Engineer: What is the target, and which part of it is the binder meant to sit on?

Analyst: It is 6,7-dimethyl-8-ribityllumazine synthase from Pseudomonadota, possibly one domain of it, an enzyme that makes the immediate precursor of riboflavin. The site is mostly helical: target residues Lys25, Tyr26 and Arg29, then a stretch from Glu121 to Ser134, with Met1 in a loop nearby. It mixes greasy and aromatic surface (Tyr26, Phe125, Val129) with positive charges (Arg29, Arg127, Lys131) and a few negative ones (Glu121, Glu126).

Engineer: These are the two starting sequences, the binder being an 88-residue minibinder of four helices.
Target: MNWKLSNIDRSSYRLRIICSLFNEKYTNRLLADSCSELKLYGIESPQVKITKVPGALEIPFVISRISVYENCDGILALGCILRGETYHFEIVANESARGIQEVSCNKNIPCINGILTVENETQAFERSVSKGRSFAKALIYMVDLSKSLEKERKE
Starting binder: GVDFDKEKEYTKEELIAIGEEFLKDPENMDTDALLVVLAKLARLGVFSKESKSALVALMNAYLEGGTNVKFTKEQLAIAQAIIEEAKQ

Predicted complex (target, then binder):
Amino acid sequence: MNWKLSNIDRSSYRLRIICSLFNEKYTNRLLADSCSELKLYGIESPQVKITKVPGALEIPFVISRISVYENCDGILALGCILRGETYHFEIVANESARGIQEVSCNKNIPCINGILTVENETQAFERSVSKGRSFAKALIYMVDLSKSLEKERKE
Amino acid sequence: GVDFDKEKEYTKEELIAIGEEFLKDPENMDTDALLVVLAKLARLGVFSKESKSALVALMNAYLEGGTNVKFTKEQLAIAQAIIEEAKQ
């Protein structure tokens, strides 16, 4: 993923990362890489508030509360859902994604779905150490875009 | 240092060379990057029973204090998961 991000001042950005605790050995790696990438683009640790939830299905509730009660520029959801369990895999993956998208669209707040949906532990690990930076770049891109659209509206 | 892009597709031969380069400085290597190389080799079917046994032997040698390769508990759990998934 190689789109270019503008060289702008992001010191005013307020971001939230919501991490599921389920499969946290993979989610913690996503979190670390995401935060490192945010710093490369001028978003320092105090600008990012991190909240942990038990699993991916609990993420939309927290996003909904943030969207109503906080002045937040963008939200990154992080998690890891492994197939190996039964048909519950599809329910967790589909409903968490639907909930995140619904709040994002209804509340006009950029939300990036960084919940890994993987077939096995090897795939979970590979993506957990390679995707966090991509999710962070997507978040920055959408927050930049959201602010640009807001500036257009006020003009 | 070793130029490794975790999202790039590499050939089997390239992955082996990258892993060997990491192991030249095991005290300072990016252990996560090495595990990514091993996971990719496992997916490409490079892990035979012999190769899997060598990885297990390396991990056991580390636990017994016999190697400079540093694994955290989390990294060991991940390596074990890769090995288990590569089983016949």
């Amino acid at each position: 993923m190689n789109w270019k991000l503008s060289n702008i001042d992001r010191s005013s950005y307020r971001l939230r990362i919501i991490c599921s605790l389920f499969n946290e050995k993979y989610t913690n790696r996503l979190l670390a890489d995401s935060c490192s990438e945010l710093k490369l683009y001028g978003i320092e640790s105090p600008q990012v508030k991190i909240t942990k939830v038990p699993g991916a299905l609990e993420i939309p509730f927290v996003i909904s509360r943030i969207s109503v009660y906080e002045n937040c520029d963008g939200i990154l959801a992080l998690g890891c859902i492994l197939r190996g369990e039964t048909y519950h895999f599809e329910i967790v993956a589909n409903e968490s994604a639907r909930g995140i998208q619904e709040v994002s669209c209804n509340k006009n707040i950029p939300c990036i779905n960084g919940i890994l949906t993987v077939e096995n532990e090897t795939q979970a690990f590979e993506r957990s150490v390679s995707k966090g930076r991509s999710f962070a770049k997507a978040l920055i891109y959408m927050v930049d875009l959201s602010k640009s659209l807001e500036k257009e509206r006020k003009e | 240092g070793v130029d490794f892009d975790k999202e790039k597709e590499y050939t089997k031969e390239e992955l082996i060379a990258i892993g060997e380069e990491f192991l030249k400085d095991p005290e300072n290597m990016d252990t996560d990057a090495l595990l990514v190389v091993l996971a990719k080799l496992a997916r490409l079917g490079v892990f035979s029973k012999e190769s899997k046994s060598a990885l297990v032997a390396l991990m056991n040698a580390y636990l017994e204090g016999g190697t400079n390769v540093k694994f955290t508990k989390e990294q060991l759990a991940i390596a074990q998961a890769i090995i288990e998934e590569a089983k016949q």

Engineer: How far can the structures and rankings be trusted?

Analyst: Both come from a computational model; they are predictions, not observations. For the starting binder, which is the first baseline, the model finds no reliable placement on the target.

Engineer: Step 1 makes three substitutions in the binder: Glu7 to Leu in a loop, Leu35 to Gln in helix 2, and Ile82 to Val in helix 4. What happens?

Analyst: The variant ranks lower than the baseline, so none of the three is kept. Neither design has a dependable pose, so there are no contacts to explain the drop, and the three effects can't be separated.

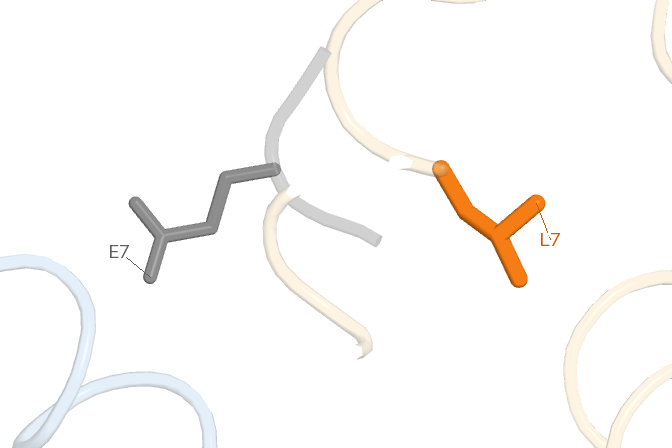
Close-up of the binder's Glu7 to Leu, with the old side chain in gray and the new one in orange, the old binder laid onto the new pose; target residues would be blue, but none is close enough to be drawn. Dashes in these pictures mark polar contacts in a single prediction; a bond that most other predictions lack is treated as absent in the text.

Engineer: Step 2 is a single substitution in binder helix 3, Val56 to Ile. Does it matter?

Analyst: Predicted binding is essentially unchanged, and the baseline stays as it was. The two side chains are both greasy and differ by one carbon, which may be why so little changes. With no trustworthy pose on either side, contacts can't test that idea.

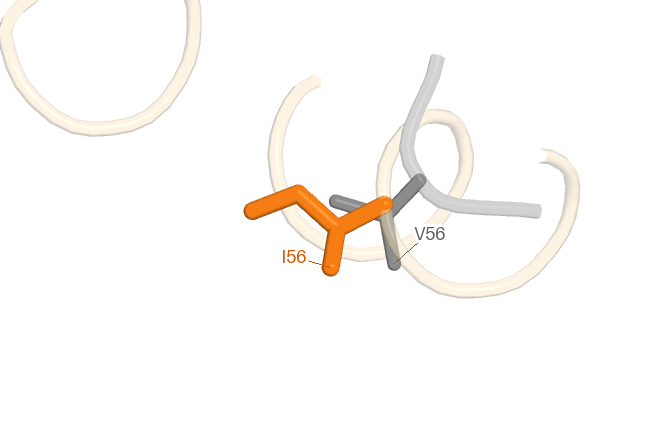
Close-up of the binder's Val56 to Ile, the old binder laid onto the new pose, with no target residue close enough to be drawn.

Engineer: In step 3, Ala39 in binder helix 2 becomes Val. How does that fare?

Analyst: It is computed to be favorable, and Val39 joins the baseline. The binder now has a confident placement, in which Val39 rests against the target's Thr122 and Glu126. Valine's larger greasy surface probably helps it pack there, although the old alanine has no reliable pose for comparison.

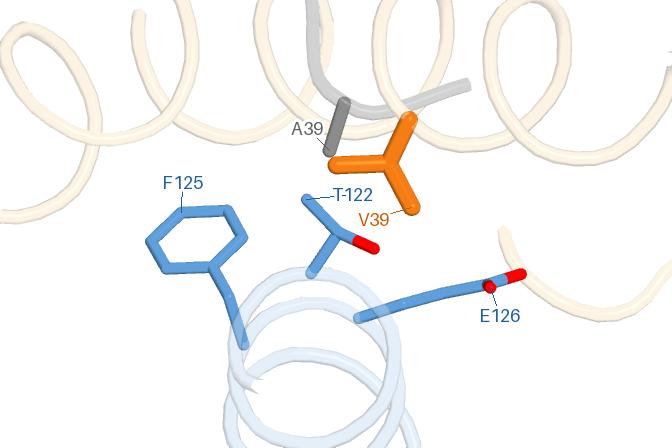
Close-up of the binder's Ala39 to Val, with the target's Thr122, Phe125 and Glu126.

Engineer: Step 4 returns to the loop, with Glu7 to Gln. What does the model say?

Analyst: Predicted to be severely damaging, so Glu7 stays. In the baseline, Glu7 forms a salt bridge with the target's Lys131 and a hydrogen bond to its Ser134. With glutamine, the confident pose is gone. Glutamine is about the same size but uncharged, so the missing negative charge opposite Lys131 is the likely reason.

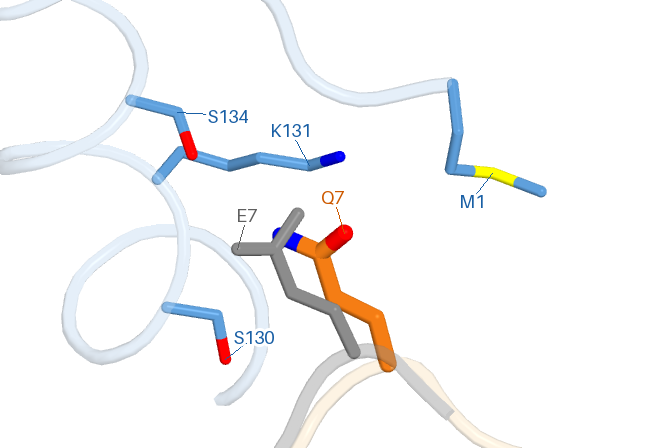
Close-up of the binder's Glu7 to Gln, with the target's Met1, Ser130, Lys131 and Ser134.

Engineer: Step 5 combines Asp25 to Asn in a loop, Val39 back to Ala, and Leu63 to Phe in helix 3. Where does it rank?

Analyst: Far higher, and all three substitutions are carried forward. Residue 25 has no steady contact with the target before or after. Ala39 keeps Thr122 but gives up Glu126, which the binder's Lys40 now covers. Position 63 touches the target's Lys25, Tyr26 and Phe125 both as leucine and as phenylalanine. An aromatic ring may suit that partly aromatic patch better, but the contact list doesn't show it, and the three changes arrive together.

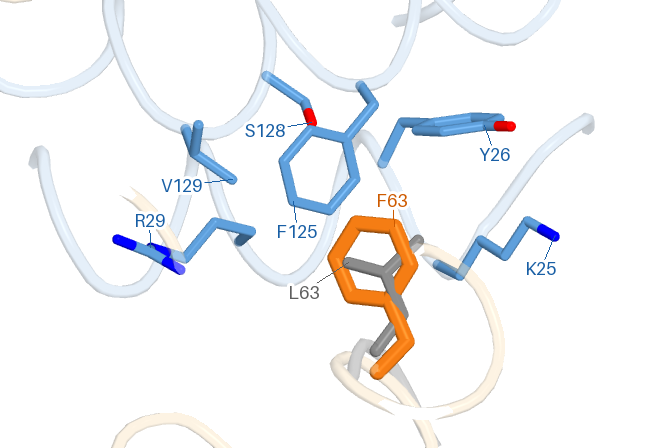
Close-up of the binder's Leu63 to Phe, with the target's Lys25, Tyr26, Arg29, Phe125, Ser128 and Val129.

Engineer: Step 6 takes that baseline and changes Lys40 in helix 2 to His. What is the result?

Analyst: The variant ranks far lower, and Lys40 stays. Lysine both packs against the target's Glu126 and forms a salt bridge with it; histidine only packs. The binder's Arg43 loses its own salt bridge with Glu126 too, while Glu7 gains a hydrogen bond to the backbone of Met1. Histidine is often uncharged, so it is probably a weaker partner for a glutamate.

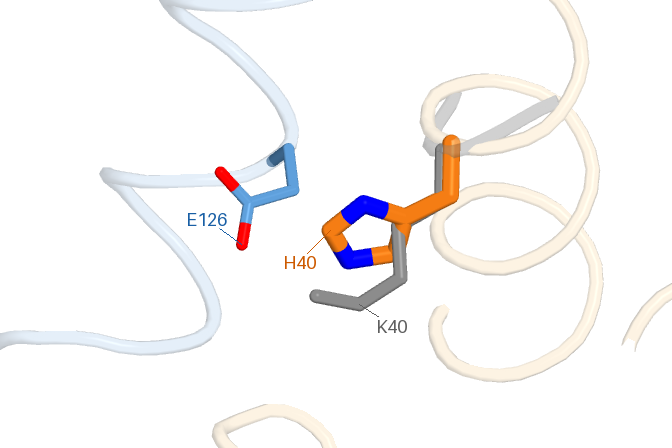
Close-up of the binder's Lys40 to His, with the target's Glu126.

Engineer: Step 7 is Leu55 to Tyr, in helix 3. Is the bigger side chain accepted?

Analyst: No: predicted binding is greatly reduced, and Leu55 is retained. Leucine packs against the target's Thr122, whereas the tyrosine variant has no dependable pose. Tyrosine's bulk is a plausible cause.

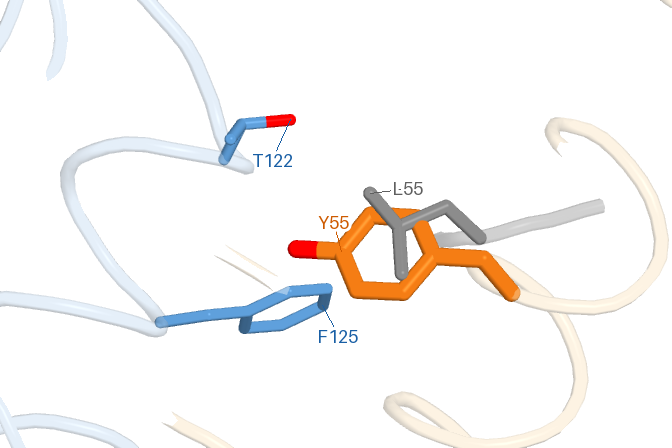
Close-up of the binder's Leu55 to Tyr, with the target's Thr122 and Phe125.

Engineer: Step 8 groups Lys6 to Arg in the loop with Ala39 to Phe and Ala42 to Arg in helix 2. How does the set perform?

Analyst: As a set it is computed to be strongly unfavorable, so the baseline holds. Before the change, Lys6 makes a hydrogen bond to the backbone of the target's Val129 and packs on Ser130, despite sitting near the like-charged Arg29. Ala39 packs on Thr122, and Ala42 makes only slight contact with it. Afterwards the model offers no confident placement. Two small residues become large at once, which may crowd the helix, but no single substitution can be blamed.

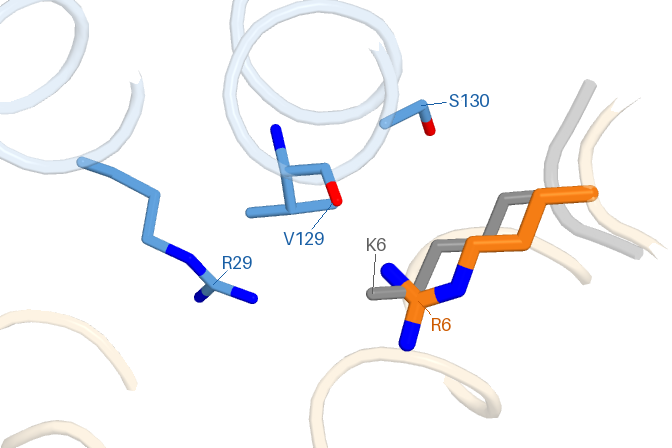
Close-up of the binder's Lys6 to Arg, the variant laid onto the earlier design's pose, with the target's Arg29, Val129 and Ser130.

Engineer: Step 9 changes Lys6 alone, to Thr. Does that work?

Analyst: It ranks far lower, and Lys6 remains. Threonine still packs on Ser130 but loses the hydrogen bond to the backbone of Val129. Nearby, the binder's Glu7 loses its salt bridge with Lys131, Asp32 leaves Val129, and Val36 moves from Glu126 to Val129. The likely reason is that threonine is too short to replace lysine's long, charged side chain.

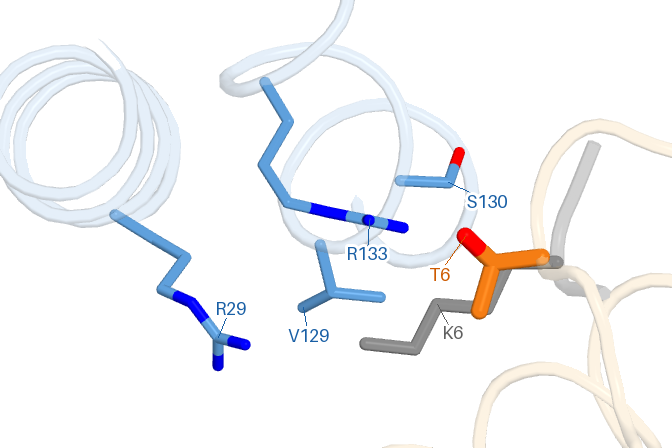
Close-up of the binder's Lys6 to Thr, with the target's Arg29, Val129, Ser130 and Arg133.

Engineer: Step 10 puts Leu back in place of Phe63. What does that do on this baseline?

Analyst: It is predicted to be highly damaging, so Phe63 stays. The whole pose shifts, and Leu63 has no steady contact where phenylalanine packed on Lys25, Tyr26 and Phe125. Glu7 again loses Lys131, although the binder's Glu74 gains a salt bridge with Arg29. Leucine's smaller, non-aromatic side chain may not hold this pose. This isolates Phe63: in the current baseline, it matters on its own.

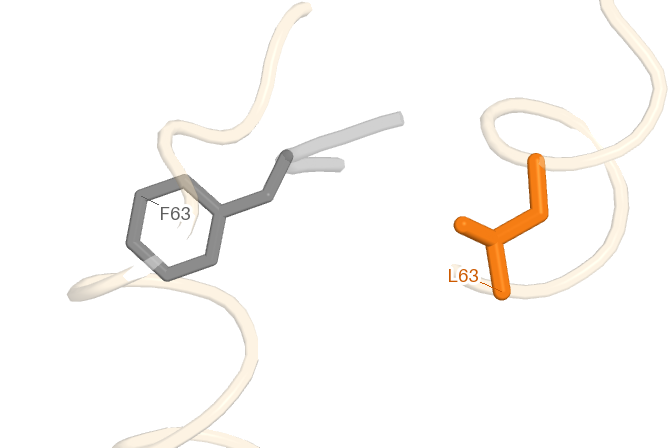
Close-up of the binder's Phe63 to Leu, the old binder laid onto the new pose, with no target residue close enough to be drawn.

Engineer: Step 11 joins Glu7 to Asp, Phe22 to Tyr in helix 1, and Thr67 to Lys in a loop. Where does that land?

Analyst: It ranks lower, by a plain margin rather than a huge one, and nothing is kept. Asp7 preserves the salt bridge with Lys131 but loses the hydrogen bond to Ser134. Residue 22 has no steady contact in either form. Lys67 comes close to the target's Arg29 and Arg133, where like charges should repel. Either change could contribute; the step can't say which.

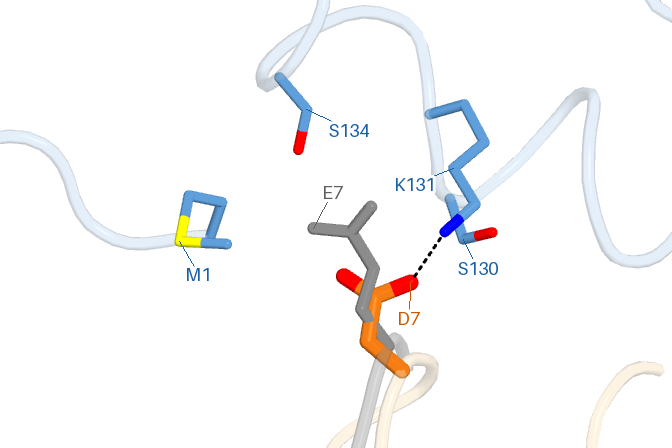
Close-up of the binder's Glu7 to Asp, with the target's Met1, Ser130, Lys131 and Ser134.

Engineer: Step 12 tries a greasy residue at the loop position, Lys6 to Ile. Is it tolerated?

Analyst: It isn't; predicted binding drops sharply, and Lys6 stays. Isoleucine packs on Ser130 but has no polar group to replace the hydrogen bond to Val129's backbone. As with threonine, Glu7 loses Lys131 and Asp32 loses Val129, and Val36 also leaves Glu126.

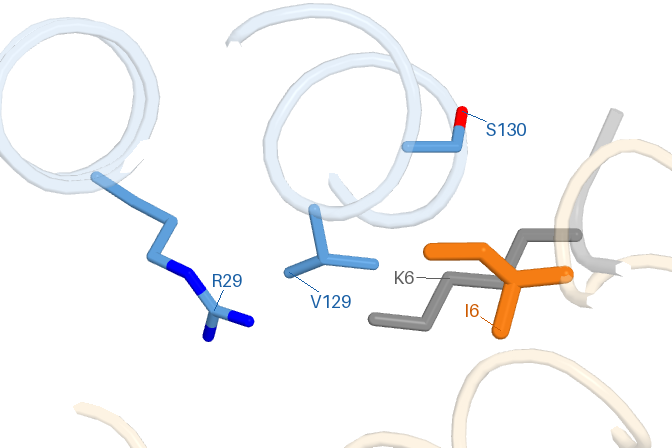
Close-up of the binder's Lys6 to Ile, with the target's Arg29, Val129 and Ser130.

Engineer: Step 13 gives position 39 a charge, Ala39 to Asp. What follows?

Analyst: A far lower rank, so alanine stays. Ala39's packing on Thr122 gives way to no reliable pose at all. A negative charge probably fits badly at a packing position, particularly with the target's Glu126 nearby.

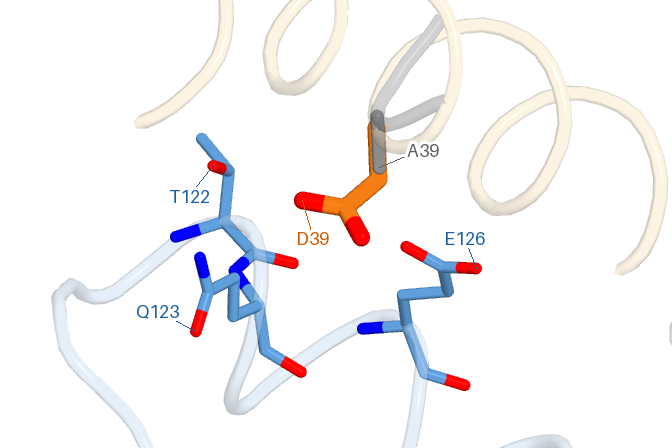
Close-up of the binder's Ala39 to Asp, the variant laid onto the earlier design's pose, with the target's Thr122, Gln123 and Glu126.

Engineer: Step 14 is Val56 to Ser, in helix 3. How does it compare?

Analyst: Predicted binding is reduced, plainly but not drastically, and Val56 is kept. Valine packs on the target's Glu121; serine has no steady contact. Val36 and Lys40 also lose their packing on Glu126, and Ala39 loses Thr122. Serine is smaller and polar, so it likely gives up useful greasy surface.

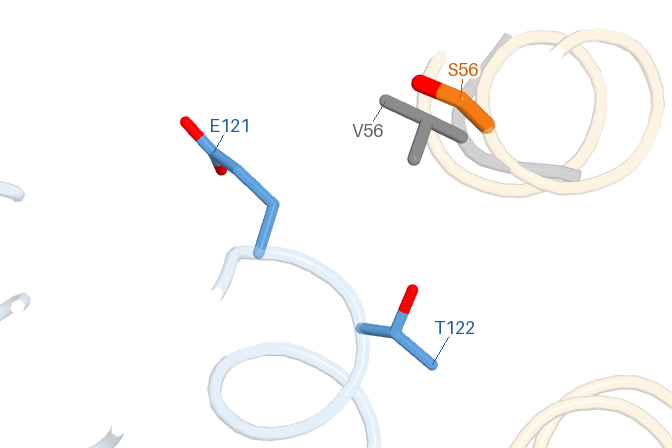
Close-up of the binder's Val56 to Ser, with the target's Glu121 and Thr122.

Engineer: Step 15 combines Glu7 to Leu, Ala39 to Thr, and Arg43 to Lys. What is the outcome?

Analyst: The trio is computed to be very unfavorable, and the baseline is untouched. Lost with the confident pose are Glu7's bonds to Lys131 and Ser134, Ala39's packing on Thr122, and Arg43's salt bridge with Glu126. Removing the charge at position 7 is a likely contributor, but the shares can't be divided.

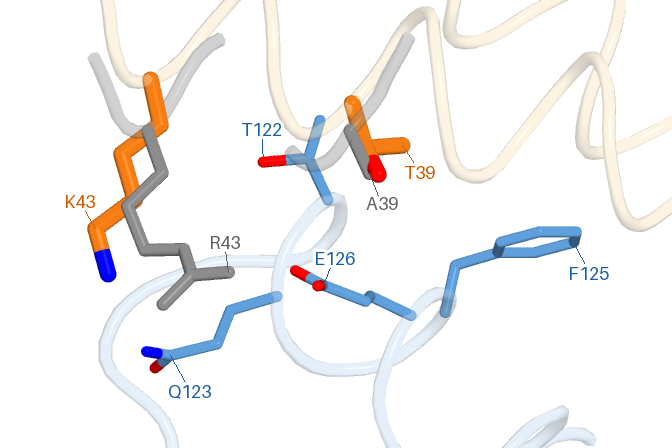
Close-up of the binder's Ala39 to Thr and Arg43 to Lys, with the target's Thr122, Gln123, Phe125 and Glu126.

Engineer: Which design stands as the best overall?

Analyst: The one from step 5, which ranks far higher than the start. It differs from the starting binder only by Asn25 and Phe63, since position 39 is alanine again.
Best binder: GVDFDKEKEYTKEELIAIGEEFLKNPENMDTDALLVVLAKLARLGVFSKESKSALVALMNAYFEGGTNVKFTKEQLAIAQAIIEEAKQ

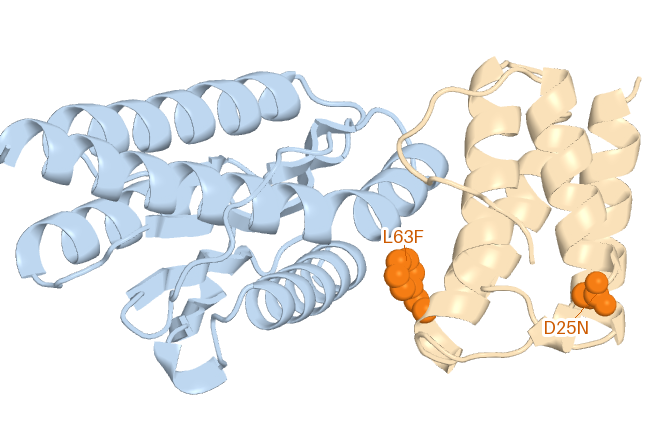
The whole final complex, with the target in pale blue, the binder in pale orange, and the side chains that differ from the start as orange spheres.

Engineer: What, then, does this target want from a binder?

Analyst: The predictions favor a greasy core ringed by matched charges. In the core, Phe63 covers Lys25, Tyr26 and Phe125, and leucine is a poor substitute there. Leu55 packs on Thr122, where tyrosine fares badly. Position 56 wants a greasy side chain: serine costs rank, while isoleucine makes no difference in the starting design. Position 39 favors something small and uncharged. Valine helps in the starting design and alanine serves in the best one; aspartate is damaging, while phenylalanine and threonine fail only in mixed sets.

Engineer: And the charged rim?

Analyst: Keep Glu7 facing Lys131, since glutamine is not enough; aspartate keeps the salt bridge, but its own effect is unresolved. Keep Lys6, because threonine and isoleucine both fail and arginine is untested alone. Lys40 should stay positive opposite Glu126. Arg43 appears to help there, though lysine was tried only in company. Avoid losing these charges, burying new ones in the core or, more tentatively, adding positive charge near Arg29 and Arg133. Asp32, Met59, Asn60 and Tyr62 also touch the target in the model, but no step varies them, so their importance remains open.